Mutations in a minibinder directed at HypA

The target was HypA, a bacterial maturation factor that helps deliver nickel to hydrogenases. The site combined its N-terminal helix with neighbouring loops, presenting both hydrophobic side chains and exposed backbone.

Target sequence: MHELSIANRIVELVAEHVREAGAARATAVTVRIGGLSCVHEDALRFSFDLVREGTPLADATLQIVSVPVTIWCGPCGREVALPGIQKFACPACGTPSGDIRAGRELDLESIELESIELGEDAAAGAVPRPPSRIPLPPAP

Starting binder sequence: SFFLLNPIEELGEDDDTATFLFVFEDDDGEEIKLEATYSKKEGKITEFIMYEGGEETEIDFDEPTDDPDIKFFKGIVKAIVETRVSLLNQ

The two are predicted to dock like this:
Amino acid sequence: MHELSIANRIVELVAEHVREAGAARATAVTVRIGGLSCVHEDALRFSFDLVREGTPLADATLQIVSVPVTIWCGPCGREVALPGIQKFACPACGTPSGDIRAGRELDLESIELESIELGEDAAAGAVPRPPSRIPLPPAP
Amino acid sequence: SFFLLNPIEELGEDDDTATFLFVFEDDDGEEIKLEATYSKKEGKITEFIMYEGGEETEIDFDEPTDDPDIKFFKGIVKAIVETRVSLLNQ
Repeated sequence: MHELSIANRIVELVAEHVREAGAARATAVTVRIGGLSCVHEDALRFSFDLVREGTPLADATLQIVSVPVTIWCGPCGREVALPGIQKFACPACGTPSGDIRAGRELDLESIELESIELGEDAAAGAVPRPPSRIPLPPAP
Repeated sequence: SFFLLNPIEELGEDDDTATFLFVFEDDDGEEIKLEATYSKKEGKITEFIMYEGGEETEIDFDEPTDDPDIKFFKGIVKAIVETRVSLLNQ
């Protein structure tokens, strides 16, 4: 359910970018997924494989960048990554912290597009153009 | 100190709200359950219920508190719920 909703949103956003760019299709999609999202990577990949059918993403590769949850530890004077979301405390000193510095990411990082190029030799087997990568702004 | 026993569980969702369950265990092994209801229309948590020792306490999520445990729960629940209800940026 949660992963299915995210997969549908990926398709919606990427398909709009494909249309706006006048591209033929997407060849790769990169998303950033923070640990606080509680997204299971295998479930997201399964959902994406289901929802991409019949869309401009039908043959697209989904790339997932997992971002660990990071808190600020006052006593240690640094940011520390948490091994998971079961305990919000510094792994080194045990001090609890709700000062979250990373792990809320849920955004499109980039899209690779295959252009529709009508060159002088398009019908005669012109060399296909390589995919274009569109970097997207991070979430607020 | 509290330990989150389960991944966030979504109890229900309709057009206006989504409700989530958190189960923490304290240092004595006692379970503390927190239900948070997020309002899509208001863009925030509008209901927050704590279950502890068989007692149900409704907590005003927006009211400041001096209780460090309640502050901790509000902070963590808010961060996870708001991240969970987010969809990818446009």

The 90-residue binder met the target mainly through a helix, its first strand and the preceding loop. All structures and binding outcomes were computational predictions, with nothing measured. Each mutant was made from and compared with the incumbent, the best design so far. Mutations always refer to the binder.

Mutant 1. The predicted effect of serine 1 to alanine and alanine 79 to arginine on binding was strongly negative. Helical Ala79 had rested against target Ile100, and the mutant had no reliable pose. A long, charged side chain may have fitted poorly there, close to target Arg104. The starting design stayed.

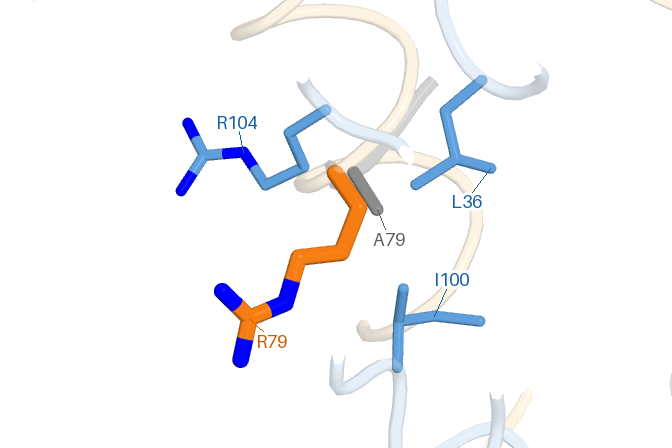
Alanine 79 to arginine near target Leu36, Ile100 and Arg104, with the old side chain gray, the new orange and target residues blue. Each close-up shows one of several predicted models, with close polar atoms joined by dashes; the text counts only contacts that most of the models share.

Mutant 2. With leucine 4 to methionine and phenylalanine 72 to valine, predicted binding went up. In the strand, Met4 kept the backbone hydrogen bond to target Gln86 and also reached Ile85. In the helix, the smaller Val72 retained target Pro96 and traded Phe88 for Ser97. Either could have improved the fit, and both entered the incumbent.

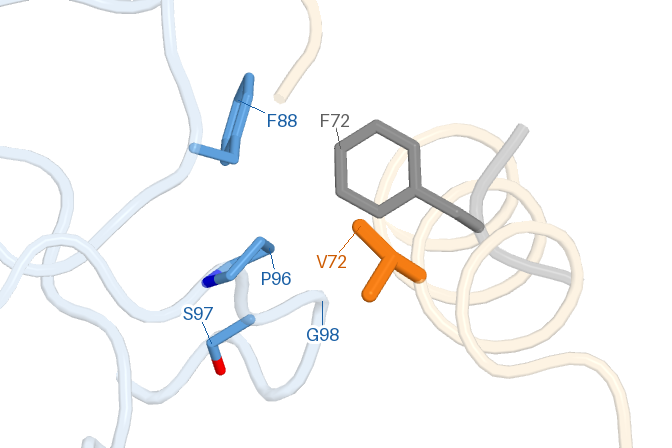
Phenylalanine 72 to valine beside target Phe88, Pro96 and Ser97.

Mutant 3. When phenylalanine 3 to leucine, isoleucine 76 to methionine and arginine 84 to leucine were applied, modelled binding fell sharply. Positions 3 and 76 kept their target partners, Gln86 and Phe88. Helical Leu84 lay against target Ser37 but could not make arginine's hydrogen bond to His2, one plausible cost.

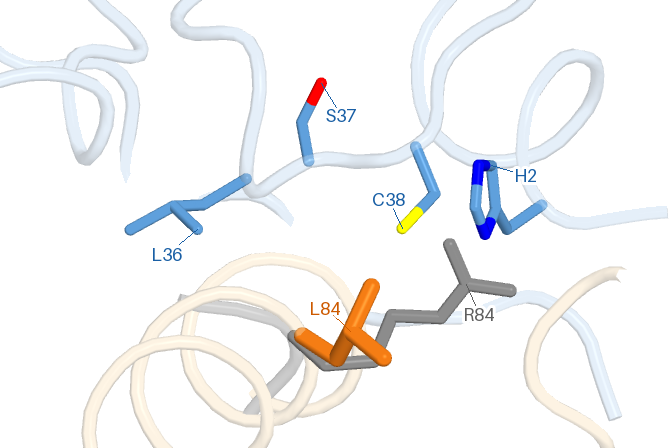
Arginine 84 to leucine near target His2 and Ser37.

Mutant 4. The computed binding call for phenylalanine 3 to alanine and valine 72 to isoleucine was a loss. Ala3, in the loop, only grazed target Gln86, while Ile72 still met target Pro96 and Ser97. Thinner loop packing or extra helix bulk could have been responsible.

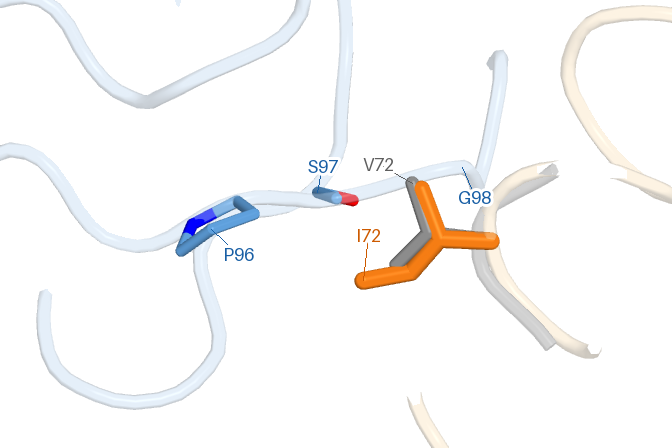
Valine 72 to isoleucine beside target Pro96 and Ser97.

Mutant 5. Under lysine 33 to serine and leucine 87 to isoleucine, the predicted interaction was essentially unaffected. Position 33 lay outside the interface. Helical Ile87 engaged target His2, Ser37 and Leu106, where leucine had only brushed Leu106, but binder Met4 lost target Ile85. Neither mutation was kept.

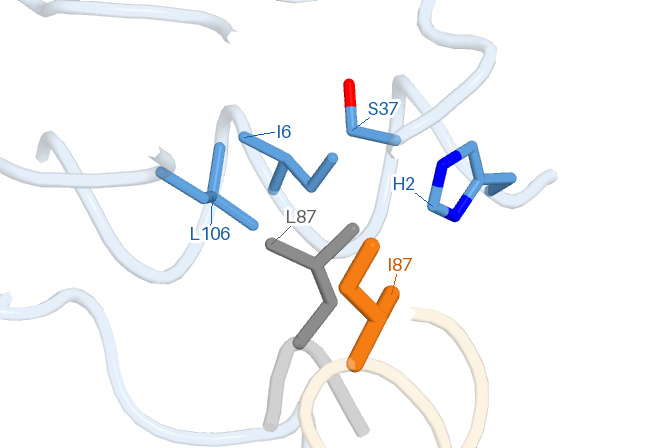
Leucine 87 to isoleucine among target His2, Ser37 and Leu106.

Mutant 6. Alanine 79 to phenylalanine with isoleucine 80 to tryptophan had a strongly negative effect on predicted binding. The original helix residues had contacted target Ile100 and Leu36. No dependable complex emerged, suggesting that this patch lacked room for the pair of aromatic rings.

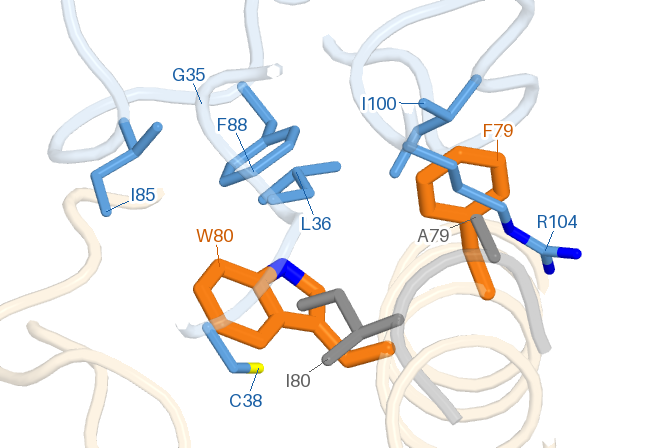
Alanine 79 to phenylalanine and isoleucine 80 to tryptophan near target Leu36, Phe88 and Ile100.

Mutant 7. With phenylalanine 3 to leucine and proline 7 to glycine, modelled binding stayed put. Leu3 touched target Gln86 only lightly, and strand position 7 made no lasting contact. The backbone bond to Gln86 passed from binder Met4 to Leu5 without evident benefit, and the incumbent stood.

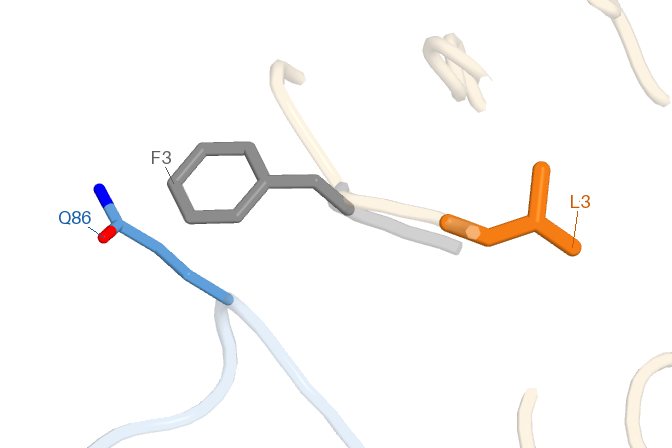
Phenylalanine 3 to leucine beside target Gln86.

Mutant 8. When isoleucine 76 to leucine and leucine 87 to methionine were introduced, predicted binding dropped steeply. The binder could not be placed with confidence. Ile76 had packed against target Phe88, whereas Leu87 had been peripheral, so the branching of isoleucine may have mattered.

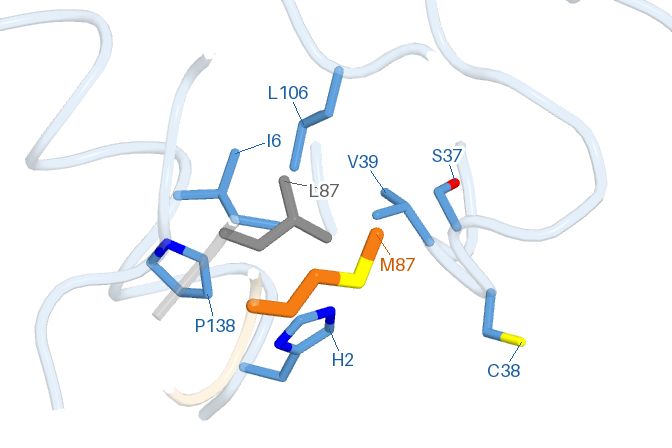
Leucine 87 to methionine near target His2, Ile6 and Leu106.

Mutant 9. The computed call for isoleucine 76 to methionine and isoleucine 80 to asparagine was a large loss. The isoleucines had covered target Phe88 and Leu36, and no credible pose remained. Placing a polar amide against this hydrophobic surface probably contributed.

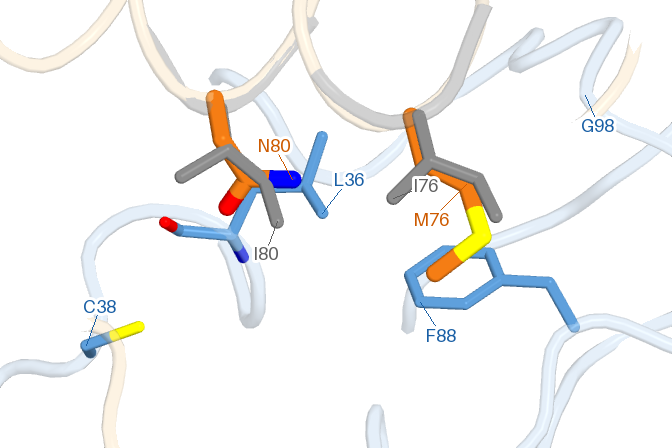
Isoleucine 76 to methionine and isoleucine 80 to asparagine, overlaid on the earlier pose near target Leu36 and Phe88.

Mutant 10. Under proline 7 to leucine and phenylalanine 22 to leucine, the predicted interaction was favoured. Neither strand position touched the target steadily, before or after. The pose shifted, with binder Leu5 taking over the backbone bond to target Gln86 and binder Met4 meeting target Lys87. Mutant 7 had made that switch without gaining, so the contacts left the improvement unexplained. This became the incumbent.

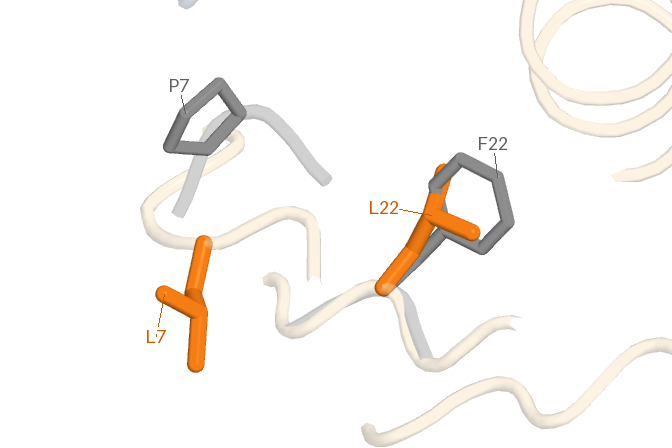
Proline 7 to leucine and phenylalanine 22 to leucine, with the earlier binder superposed and no target residue near enough to draw.

Mutant 11. The predicted effect of serine 1 to threonine, phenylalanine 3 to methionine and leucine 88 to glutamine was neutral. All three positions were by now marginal. In a shifted pose, Gln88 skimmed target Pro138 and Ala139 instead of Leu136. None was retained.

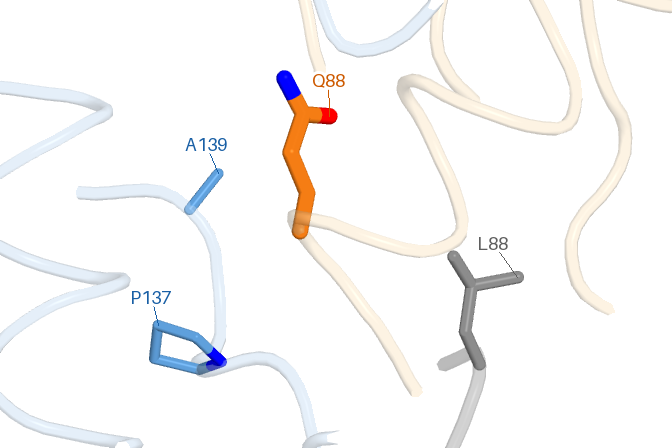
Leucine 88 to glutamine near target Pro137 and Ala139, with the earlier binder superposed.

Mutant 12. With glutamate 10 to isoleucine, glycine 75 to aspartate and valine 85 to isoleucine, computed binding went down. Positions 10 and 85 made no stable contact. Helical Asp75 pressed on target Gly98, which glycine had scarcely touched, and binder Ala79 lost target Ile100 as the pose moved. The added side chain may have displaced the helix.

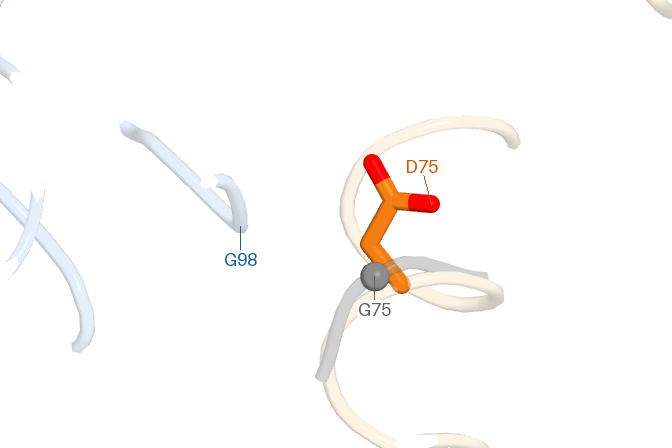
Glycine 75 to aspartate beside target Gly98.

Mutant 13. When glycine 75 to asparagine and isoleucine 76 to methionine were applied, predicted binding declined. Met76 kept target Phe88, but Asn75 met target Gly98, the pose shifted and binder Ala79 again left target Ile100. The recurrence with an uncharged residue pointed to size at position 75, although Met76 could have shared the blame.

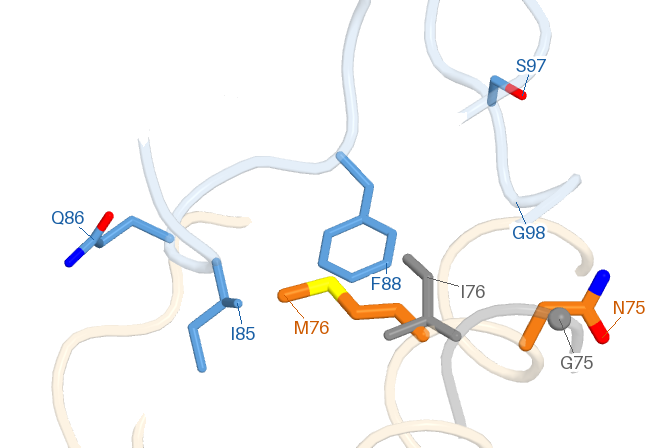
Glycine 75 to asparagine and isoleucine 76 to methionine near target Phe88 and Gly98.

Mutant 14. The modelled call for lysine 40 to glutamate and alanine 79 to leucine was a heavy loss. Loop residue Lys40 had lain outside the interface, yet the pose became uncertain. Even a hydrophobic replacement seemed too large for the space beside target Ile100.

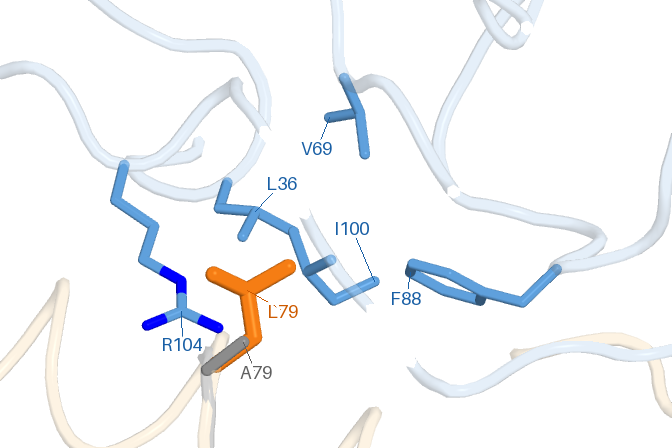
Alanine 79 to leucine, overlaid on the earlier pose near target Leu36 and Ile100.

Mutant 15. Under glycine 75 to glutamate, isoleucine 76 to tyrosine and leucine 88 to tyrosine, the predicted interaction was strongly disfavoured. Glu75 remained marginal, Tyr76 spread over target Leu82, Phe88 and Ile100, and Tyr88 hydrogen-bonded to target His2. However, the pose moved, and binder Met4, Leu5 and Ala79 all lost packing. The added bulk apparently disturbed more than it supplied.

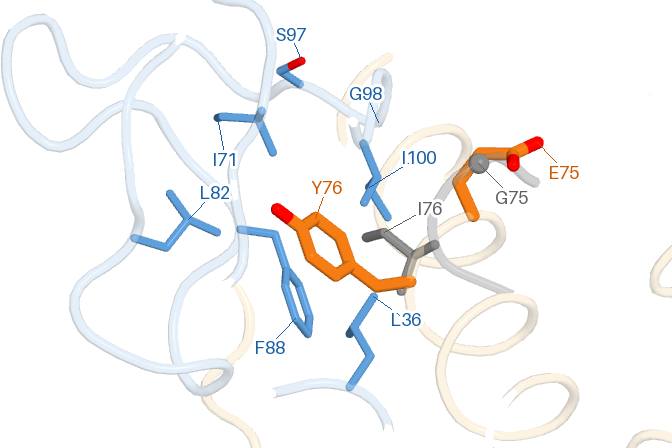
Glycine 75 to glutamate and isoleucine 76 to tyrosine near target Phe88, Gly98 and Ile100.

Mutant 16. Valine 72 to leucine, alanine 79 to leucine and leucine 88 to tyrosine had a strongly negative predicted effect. No trustworthy pose replaced the contacts with target Pro96, Ser97 and Ile100. Leu79, shared with mutant 14, was the likeliest cause.

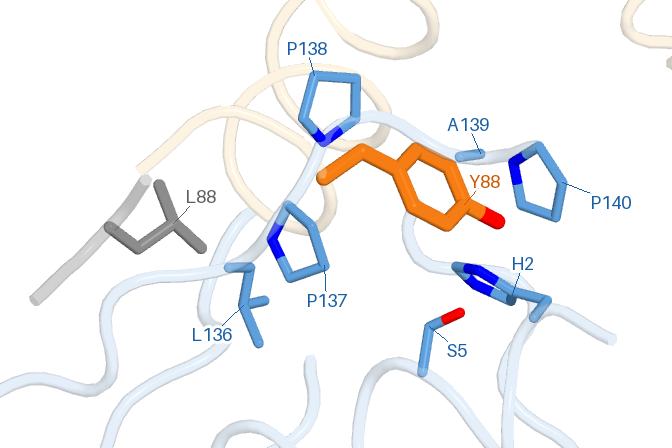
Leucine 88 to tyrosine, overlaid on the earlier pose near target His2 and Pro137.

Mutant 17. With glutamate 13 to methionine, threonine 83 to asparagine and arginine 84 to lysine, computed binding stayed level. Position 13 remained clear of the target. Helical Asn83 kept target Leu36 and Ser37 and added hydrogen bonds to the backbone of Ser37 and Arg104, while Lys84 loosened the contact with target Cys38. These changes may have cancelled, and the incumbent remained.

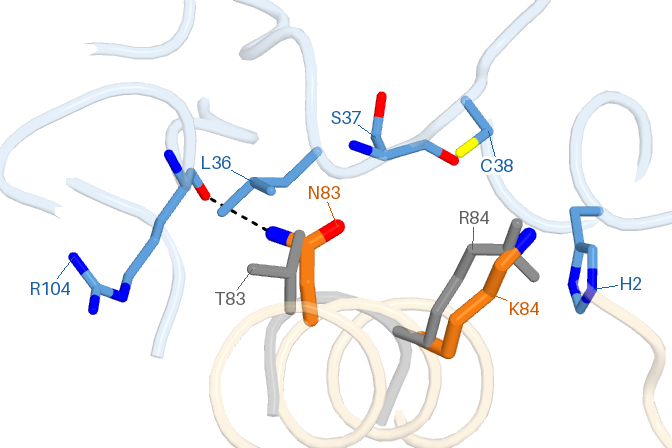
Threonine 83 to asparagine and arginine 84 to lysine near target Ser37, Cys38 and Arg104.

Mutant 18. When leucine 5 to glycine, isoleucine 8 to phenylalanine and serine 86 to aspartate were introduced, predicted binding fell markedly. Phe8 settled against target Cys38 and Asp86 grazed target Arg133, but Gly5 lost the packing on target Ile85 and Gln86 and the backbone bond. Flexible glycine probably weakened the strand as the pose shifted.

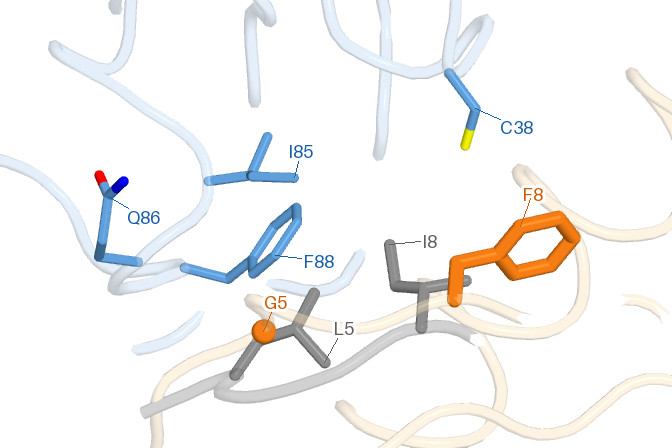
Leucine 5 to glycine and isoleucine 8 to phenylalanine near target Cys38, Ile85 and Gln86.

Mutant 19. The predicted call for phenylalanine 2 to asparagine, arginine 84 to glutamine and leucine 87 to isoleucine was a gain. Asn2 kept the loop contact with target Lys87. Gln84 exchanged packing on target Cys38 for hydrogen bonds to the backbone of Leu36 and Ser37, a role suited to an amide. Ile87 engaged target His2 and Ser37. No mutation was isolated, and all three were kept.

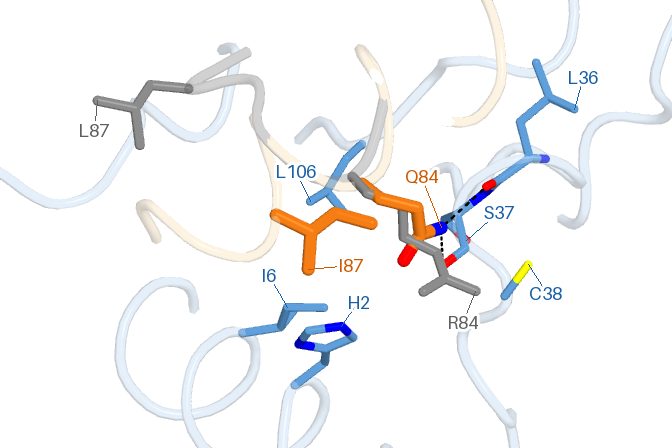
Arginine 84 to glutamine and leucine 87 to isoleucine near target His2, Leu36 and Ser37, with the earlier binder superposed.

Mutant 19 was the best design, combining its mutations with those of mutants 2 and 10. Its interface was confidently modelled, and it was predicted to bind far better than the start.

Final binder sequence: SNFMLNLIEELGEDDDTATFLLVFEDDDGEEIKLEATYSKKEGKITEFIMYEGGEETEIDFDEPTDDPDIKVFKGIVKAIVETQVSILNQ

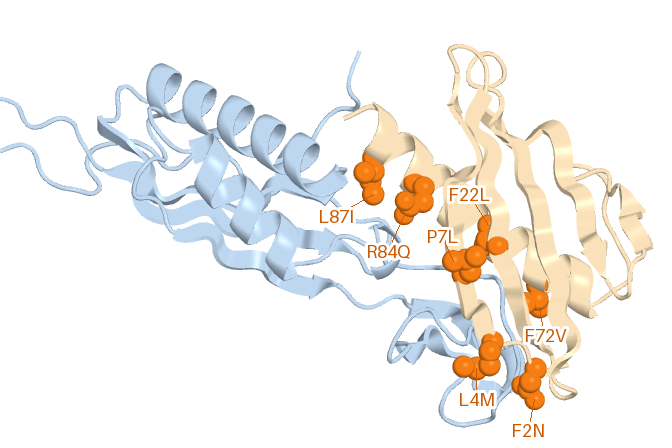
The final complex, with the target pale blue, the binder pale orange and side chains differing from the start as orange spheres.

Overall, the predictions favoured a close-fitting helix with compact hydrophobic residues: Val72 against target Pro96 and Ser97, Ile76 and Ile80 against Phe88, and Ala79 against Ile100, with glycine at binder position 75. Further along, they favoured polar partners, with Gln84 bonding to the target backbone at Leu36 and Ser37, Thr83 lying alongside and Glu82 forming a salt bridge with target Arg104. Binder Ile87 and Leu88 covered target His2. The strand contributed the backbone bond from Leu5 to target Gln86, supported by binder Met4 and Asn2 against target Lys87.

The predictions argued against enlarging binder position 75 or 79, replacing Ile76 or Ile80, and placing glycine at 5 or leucine at 84. Because mutations always came in groups, these preferences remained inferences.